# Nanobody mutations at the interface with Im:7150988

The target was Im:7150988, from Euteleosteomorpha.

Target sequence: CGTSYASFKKEFLETHNAYRALHHAPPLEYNDELNEAAQKWADHCLKKMTLGHSNTDDGEKIQKASFQNPNQKIRSVTFRFYLISGFHPAGHFTQVVWKSSKELGVGLATDGHTVFVVGQYREAGNNTNPGYYEKNVLPKE

Starting nanobody, numbered sequentially: QVQLVESGGGLVQAEGSLRLSCLVSGDTYGFLFIGWYRQAPGKQREFVARIEPPGEIEYADSVRGRFTISKDNSKKTLYLQMGSLQPEDTAVYYCRLFGYGQYWGQGTQVTVSS

Predicted starting complex, target first:
């Protein structure tokens, strides 16, 4: 419902910015274009029941999760999004704290059993060219 | 509006104990990232203890084993149980909440006499 999505969207940005503060990255801000694209893709993933990337040049991270029982909150099943793969170069966490990324978009789709979360980032992070990780994934405070 | 209010500071003798509280009010989806910092006279503010999702706890080396951080999510209150206090623990103690912005309380004075 609308209240649940609004609360999730606010928490998603705030959680990003908490991790970014610990890693000396400036806060992200939502971008309406990215939010729209991320939501369209989350809806697509749910409709197809498949985990896959959209056709975008922006950074994109996707989580598929399942409720274990009907009383679980969205927060409890989606929290893994921020931490997937830790410092692994292709992981979610390195994109979460990527210093040069400035803007964020998020989509959330669920049928009550399966949840898809799509995050999109501009500038895209996780660039593997030499020096990029060292400059953009800074040590924890 | 997010507001942090510390309490529980005071004067205590060396080897004594104090319990600090930080009441968090306002729209705080990020009550997941919260901790304590302190600033002694003439020194820079330093990290003391922090709770991070999904419940990980970190302590500065200088307080490990003597201080215990905890929180009560229903009361939106962060605690710091401080034991075996020494004069070098004298400082203003600040609650800090991480989120979109960074939020600090006004601080509570802890003074440990020898």
């Amino acid at each position: 419902c609308g209240t649940s999505y609004a609360s999730f969207k606010k928490e998603f940005l705030e959680t990003h910015n908490a991790y970014r503060a610990l890693h000396h990255a400036p806060p992200l801000e939502y971008n309406d274009e990215l939010n729209e694209a991320a939501q369209k893709w989350a809806d697509h993933c749910l409709k197809k029941m498949t985990l896959g990337h959209s056709n975008t040049d922006d950074g994109e991270k996707i989580q598929k999760a399942s409720f274990q029982n009907p009383n679980q909150k969205i927060r409890s099943v989606t929290f893994r999004f921020y931490l997937i793969s830790g410092f692994h170069p292709a992981g979610h966490f390195t994109q979460v704290v990527w210093k040069s990324s400035k803007e964020l978009g998020v989509g959330l789709a669920t049928d009550g059993h399966t949840v898809f979360v799509v995050g999109q980032y501009r500038e895209a992070g996780n660039n593997t060219n030499p020096g990029y990780y060292e400059k953009n994934v800074l040590p924890k405070e | 509006q997010v507001q942090l209010v510390e309490s529980g500071g005071g004067l205590v003798q060396a080897e004594g104990s104090l319990r600090l509280s930080c009441l968090v009010s306002g729209d705080t989806y990020g009550f997941l990232f919260i901790g304590w910092y302190r600033q002694a006279p003439g020194k820079q503010r330093e990290f003391v203890a922090r709770i991070e999702p999904p419940g990980e706890i970190e302590y500065a080396d200088s307080v490990r084993g003597r201080f215990t951080i905890s929180k009560d999510n229903s009361k939106k209150t962060l605690y710091l149980q401080m034991g075996s206090l020494q004069p070098e623990d004298t400082a203003v103690y600040y609650c800090r909440l991480f989120g979109y912005g960074q939020y600090w309380g006004q601080g509570t004075q802890v003074t440990v006499s020898s």

All structures and binding effects described here were computed rather than measured.

## CDR loops at the target helices

In step 1, the F33V+F98I nanobody was expected to bind just as tightly as the starting design, which remained the running best. In CDR1, F33 had rested on target A18, Y19 and L22, whereas the smaller valine reached only L22. In CDR3, I98 preserved the contacts of F98 with target A18, A21 and L22. This hydrophobic patch appeared to tolerate aliphatic side chains.

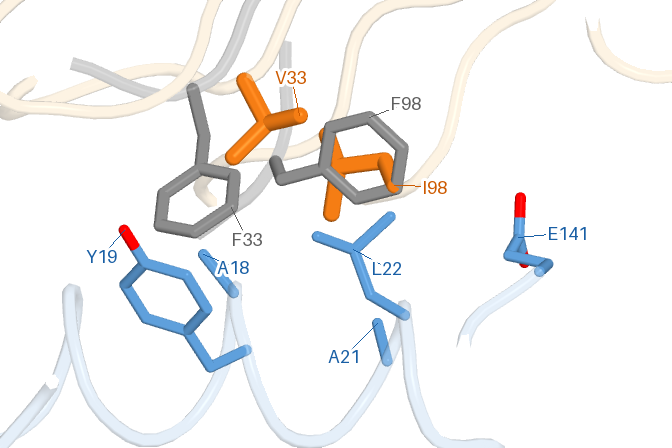
F33V+F98I near target A18, Y19, A21, L22 and E141, with old side chains gray, new ones orange and target residues blue. In every panel, a dashed line is a polar contact in that particular model; only those that persist from model to model count as bonds in the text.

In step 2, P54A+R96Y was likely a setback and was dropped. P54 in CDR2 had only grazed target F79, while R96 in CDR3 had formed a salt bridge with target E141. The variant could not be placed reliably. Removing the charge was a plausible cause, but could not be separated from removing the rigid proline.

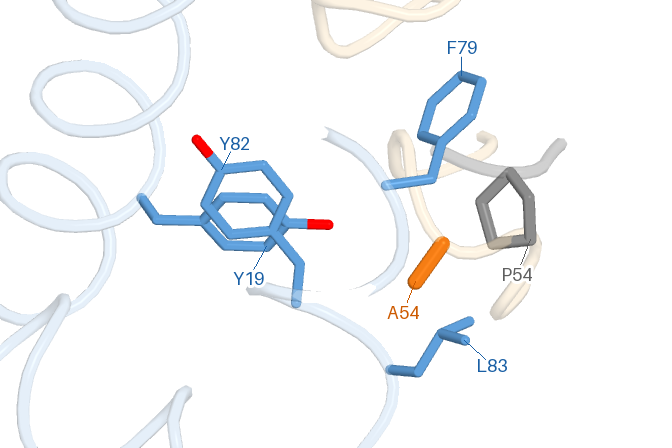
P54A near target Y19, F79, Y82 and L83.

In step 3, predicted engagement of the target by P54Y+G99K intensified, and this variant became the running best. Tyrosine lay against target T78 and F79, a helical surface that proline had hardly reached, and neighboring P53 gained contacts with target T15 and Y19. K99 in CDR3, like the glycine before it, made only marginal contact. The added aromatic surface offered the likelier explanation, although the mutations were not separated.

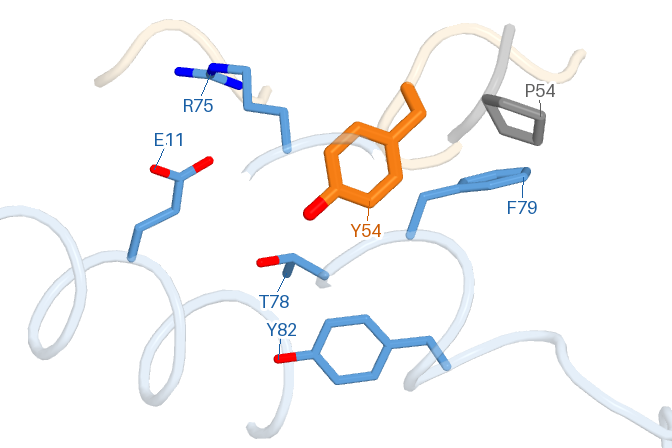
P54Y near target E11, R75, T78, F79 and Y82.

In step 4, F33K was probably a far weaker binder than the running best and was discarded. Phenylalanine had covered target A18, Y19 and L22, and with lysine no dependable arrangement emerged. Burying a charge against these uncharged side chains would presumably cost hydration without supplying a partner in return.

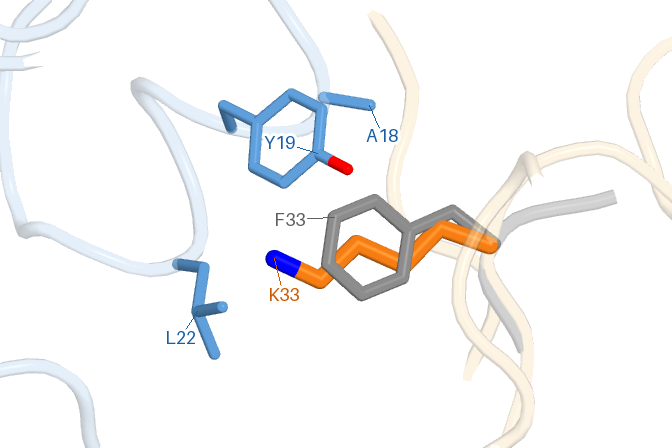
F33K, laid onto the earlier design's pose, near target A18, Y19 and L22.

## CDR2 and its surroundings

In step 5, Y29F+Y54F was expected to bind about as tightly as the running best, which was retained. In CDR1, F29 kept the tyrosine's contacts with target K10 and E14 and added E11. F54 stayed on target F79, exchanging T78 for R75 and Y82. Both mutations removed only a hydroxyl, suggesting that neither hydroxyl was essential.

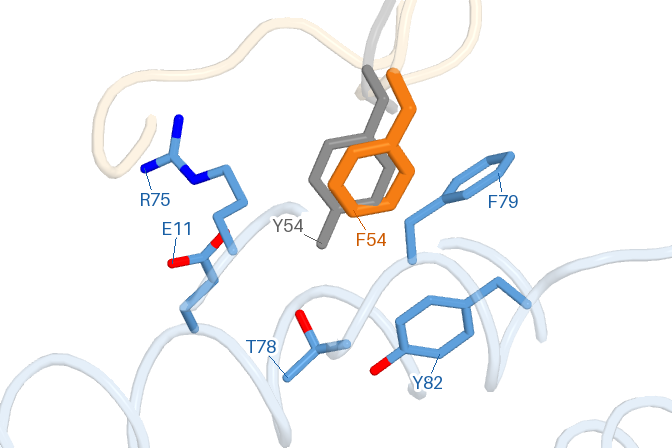
Y54F near target E11, R75, T78, F79 and Y82.

In step 6, F31R+R50L was likely a major setback and was not kept. F31 in CDR1 had made no lasting contact. R50 in CDR2 had leaned on target L22, close to the like charge of target K140. Leucine might have relieved that repulsion, yet the position of the variant was unresolved, and neither mutation could be singled out.

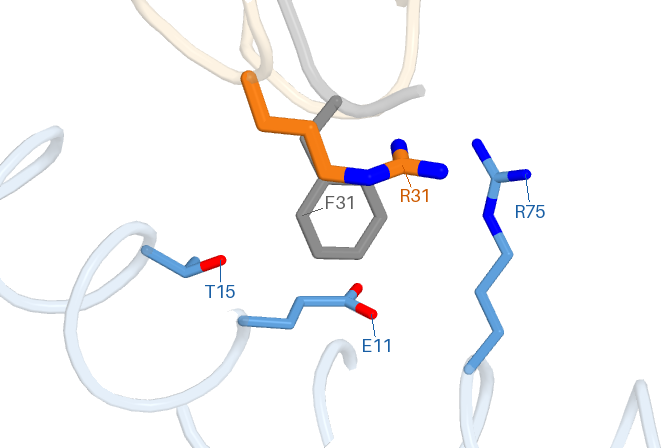
F31R near target E11, T15 and R75.

In step 7, predicted engagement by Y54D+R96N waned sharply, leaving the running best in place. The mutations replaced the ring lying on target T78 and F79 with a short acid and removed the charge paired with target E141. No reliable complex was obtained, and either loss could have contributed.

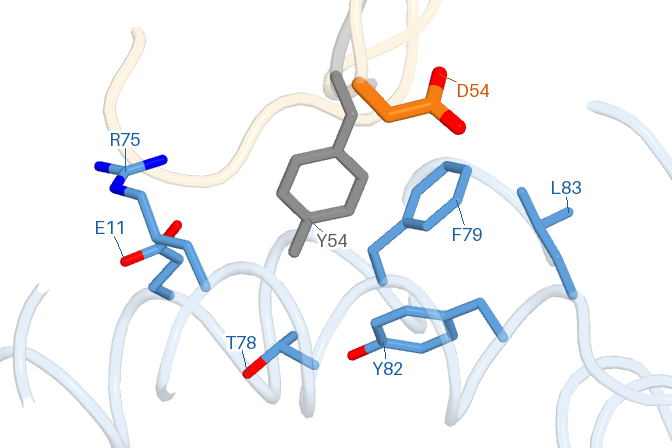
Y54D, laid onto the earlier design's pose, near target E11, R75, T78, F79, Y82 and L83.

In step 8, Y54N was probably a weaker binder than the running best and was set aside. Its placement was uncertain, but this mutation isolated position 54. A small polar amide presumably could not replace the broad surface that tyrosine had presented to target T78 and F79. Together with the tolerated phenylalanine, this pointed to the value of the ring.

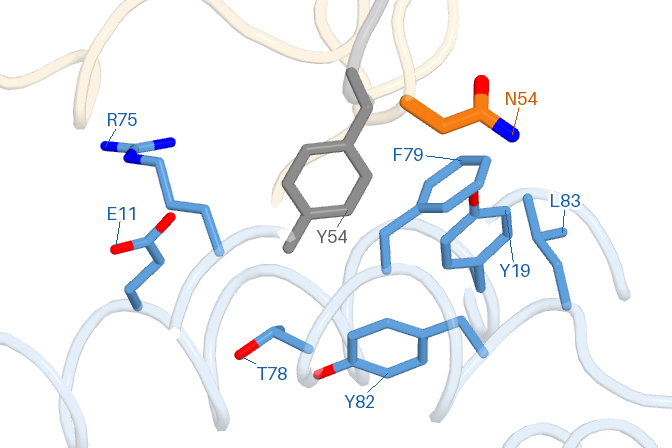
Y54N, laid onto the earlier design's pose, near target E11, Y19, R75, T78, F79, Y82 and L83.

In step 9, E52Y was expected to bind more tightly and became the running best. The CDR2 glutamate had lost its original salt bridge with target K140 in step 3 and now merely brushed target Y19. Tyrosine settled against both Y19 and L22 of the target. The gain probably came from exchanging an unpaired charge for a ring that extended the hydrophobic contact.

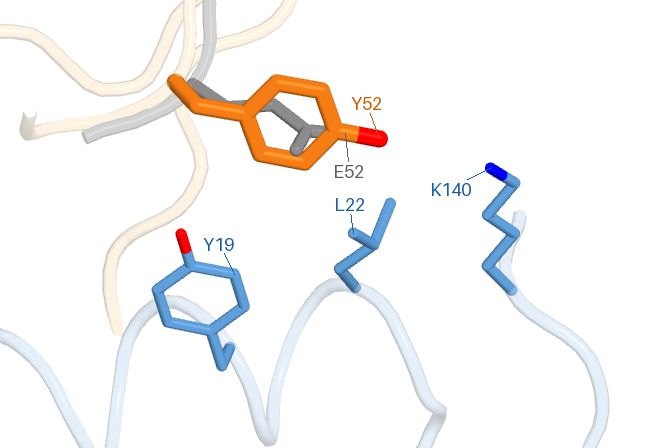
E52Y near target Y19, L22 and K140.

## The acidic flanks and adjoining rings

In step 10, F31Y+Y100R was likely an improvement and was carried forward as the running best. F31 had only skimmed target T15, whereas Y31 hydrogen-bonded to it and lay against target E11. In CDR3, R100 kept the tyrosine's contact with target P27 and added a salt bridge with target E29 in the same loop. Both mutations suited their polar surroundings, and their shares of the gain were unknown.

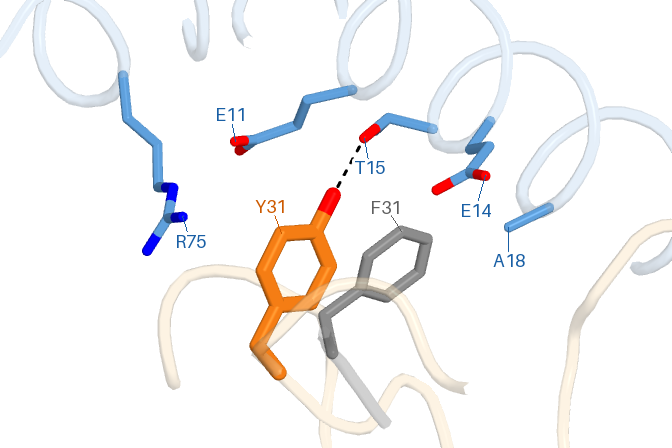
F31Y near target E11, E14, T15, A18 and R75.

In step 11, predicted engagement by I57T+F98Y waned markedly, and the variant was dropped. Position 57 in CDR2 had no persistent contact with either side chain. F98 had touched target A18, L22 and E141, but Y98 retained only L22. Nanobody Y31 also lost its hold on target E11 and T15, suggesting a wider shift that a new salt bridge between K99 and target E14 did not offset.

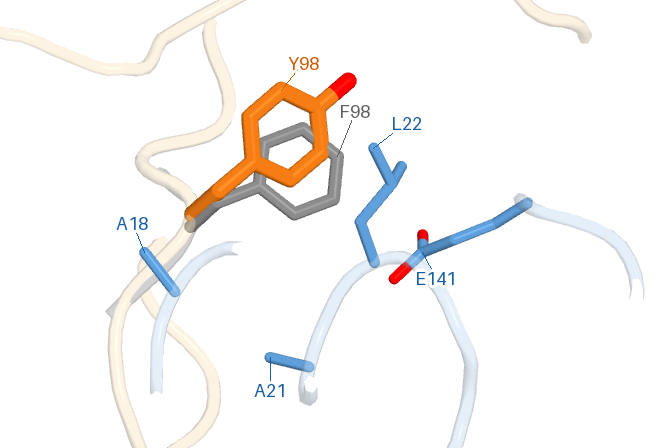
F98Y near target A18, A21, L22 and E141.

In step 12, Y54V+F98I was probably a much weaker binder than the running best and was discarded. Y54 had by then lain against target R75, F79 and Y82, and F98 against target A18, L22 and E141. The variant had no well-defined placement. Because I98 had been tolerated in step 1, albeit in another background, loss of the ring at 54 was the stronger suspect.

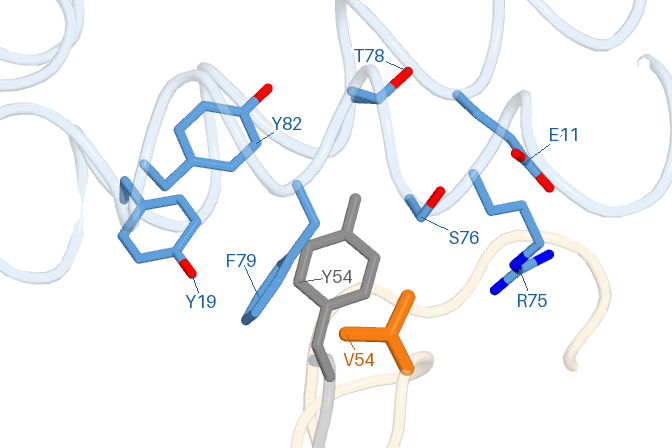
Y54V near target E11, Y19, R75, S76, T78, F79 and Y82.

In step 13, Y31W+P53T was expected to bind far more weakly and was not adopted. Y31 had contacted target E11 and hydrogen-bonded to T15, while P53 had rested on target Y19. The new contacts could not be established. Tryptophan may have been too bulky, or threonine may have loosened the CDR2 loop between its tyrosines.

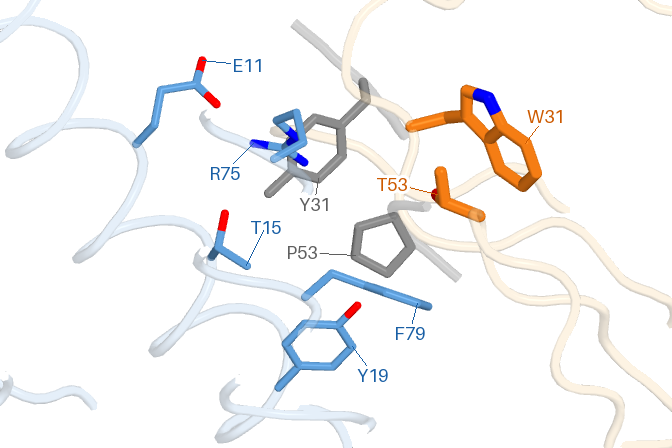
Y31W+P53T near target E11, T15, Y19, R75 and F79.

## CDR1 and CDR3 around target A18

In step 14, F33M was likely a wash, so the running best stood. Methionine covered target A18, Y19 and L22 as phenylalanine had, implying that this site called for a nonpolar side chain but not necessarily a ring. Nearby, the hydrogen bond from nanobody Y31 moved from target T15 to R75.

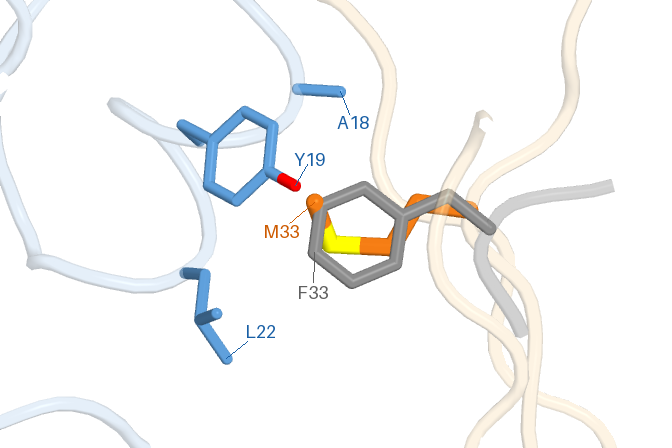
F33M near target A18, Y19 and L22.

In step 15, predicted engagement by Y29F+F98Y waned, and the pair was not kept. F29 added target K10 and E11 to the tyrosine's contact with E14. Y98, however, again lost target A18 and E141 and held only L22. Since Y29F had been tolerated in step 5, the extra hydroxyl at 98 was the more plausible cause in this background.

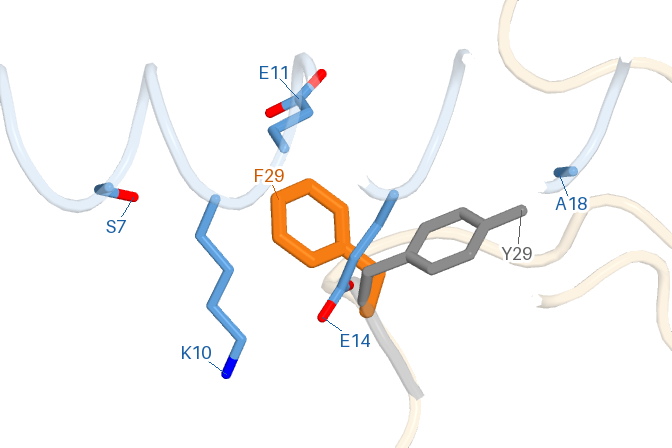
Y29F near target S7, K10, E11, E14 and A18.

In step 16, F33I+K99S was probably a stronger binder than the running best and replaced it. Isoleucine maintained contact with target A18, Y19 and L22, a reach that valine had lacked. Serine, like lysine, only brushed the helix around target A18. Elsewhere, nanobody R50 gained a hydrogen bond to the target E141 backbone, and Y31 traded its bond to T15 for contact with E14. Smaller side chains may have allowed closer seating, but the contacts did not identify the responsible mutation.

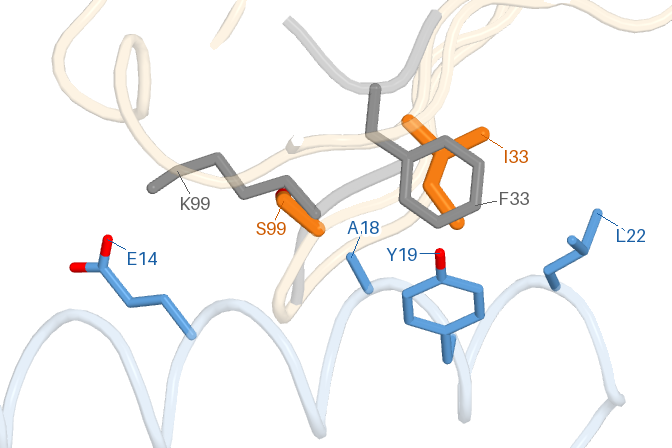
F33I+K99S near target E14, A18, Y19 and L22.

In step 17, Y29F+L32A was expected to bind about as tightly as the running best and was not retained. Neither ring at 29 held a stable contact, and both leucine and alanine at 32 only grazed target A18. These CDR1 side chains apparently contributed little in this arrangement.

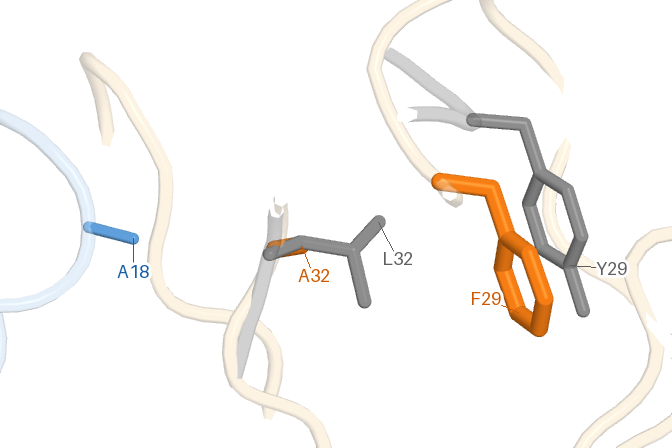
Y29F+L32A, with target A18 drawn.

In step 18, T28S+F98Y was likely a wash, and the running best was unchanged. T28 in CDR1 had made no regular contact, and serine scarcely reached target E14. Y98 kept the phenylalanine's contacts with target A21, L22 and E141 and added a hydrogen bond to E141. Unlike in steps 11 and 15, the hydroxyl found a partner and no contact was forfeited, suggesting that its effect depended on the surrounding residues.

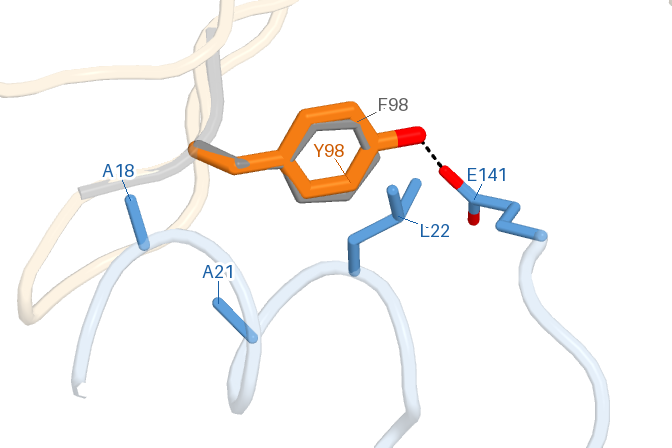
F98Y near target A18, A21, L22 and E141.

## What the target wants from a binder

The best design overall came from step 16 and carried F31Y+F33I+E52Y+P54Y+G99S+Y100R relative to the start. It was predicted to bind far more strongly than the starting nanobody, with a confidently modelled interface.

Best design sequence: QVQLVESGGGLVQAEGSLRLSCLVSGDTYGYLIIGWYRQAPGKQREFVARIYPYGEIEYADSVRGRFTISKDNSKKTLYLQMGSLQPEDTAVYYCRLFSRGQYWGQGTQVTVSS

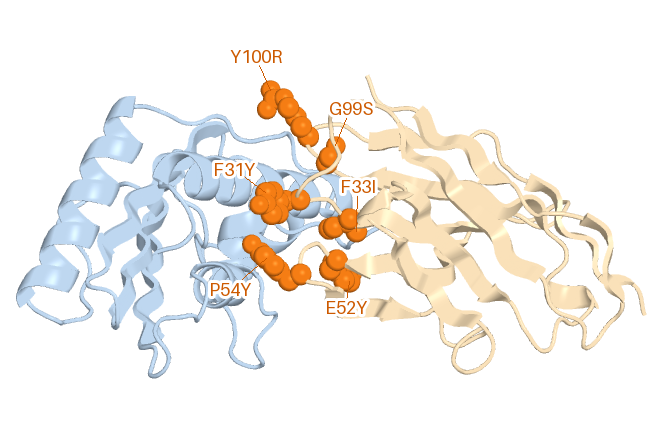
The whole final complex, with the target pale blue, the nanobody pale orange and side chains differing from the start as orange spheres.

The predictions favored hydrophobic cover over target A18, Y19, A21 and L22, supplied by nanobody I33, Y52 and F98, with P53 against target T15 and Y19. Position 33 accepted isoleucine, methionine or phenylalanine, and the isolated gain at 52 came from tyrosine. Position 54 favored an aromatic ring against target R75, F79 and Y82.

Around this center, the favored design placed Y31 against target E11 and E14 and matched charges on the target loops: nanobody R96 with E141, R100 with E29, and E58 with K140. Nanobody Y37 and R50 hydrogen-bonded to the target E141 backbone. Position 99 needed no more than a serine.

The predictions argued against lysine at 33, small polar residues at 54 and an unpaired acid at 52. Tyrosine at 98 never featured in an improvement. Replacing R50, P53 or R96 also accompanied weaker predicted binding, although each was changed only alongside another mutation.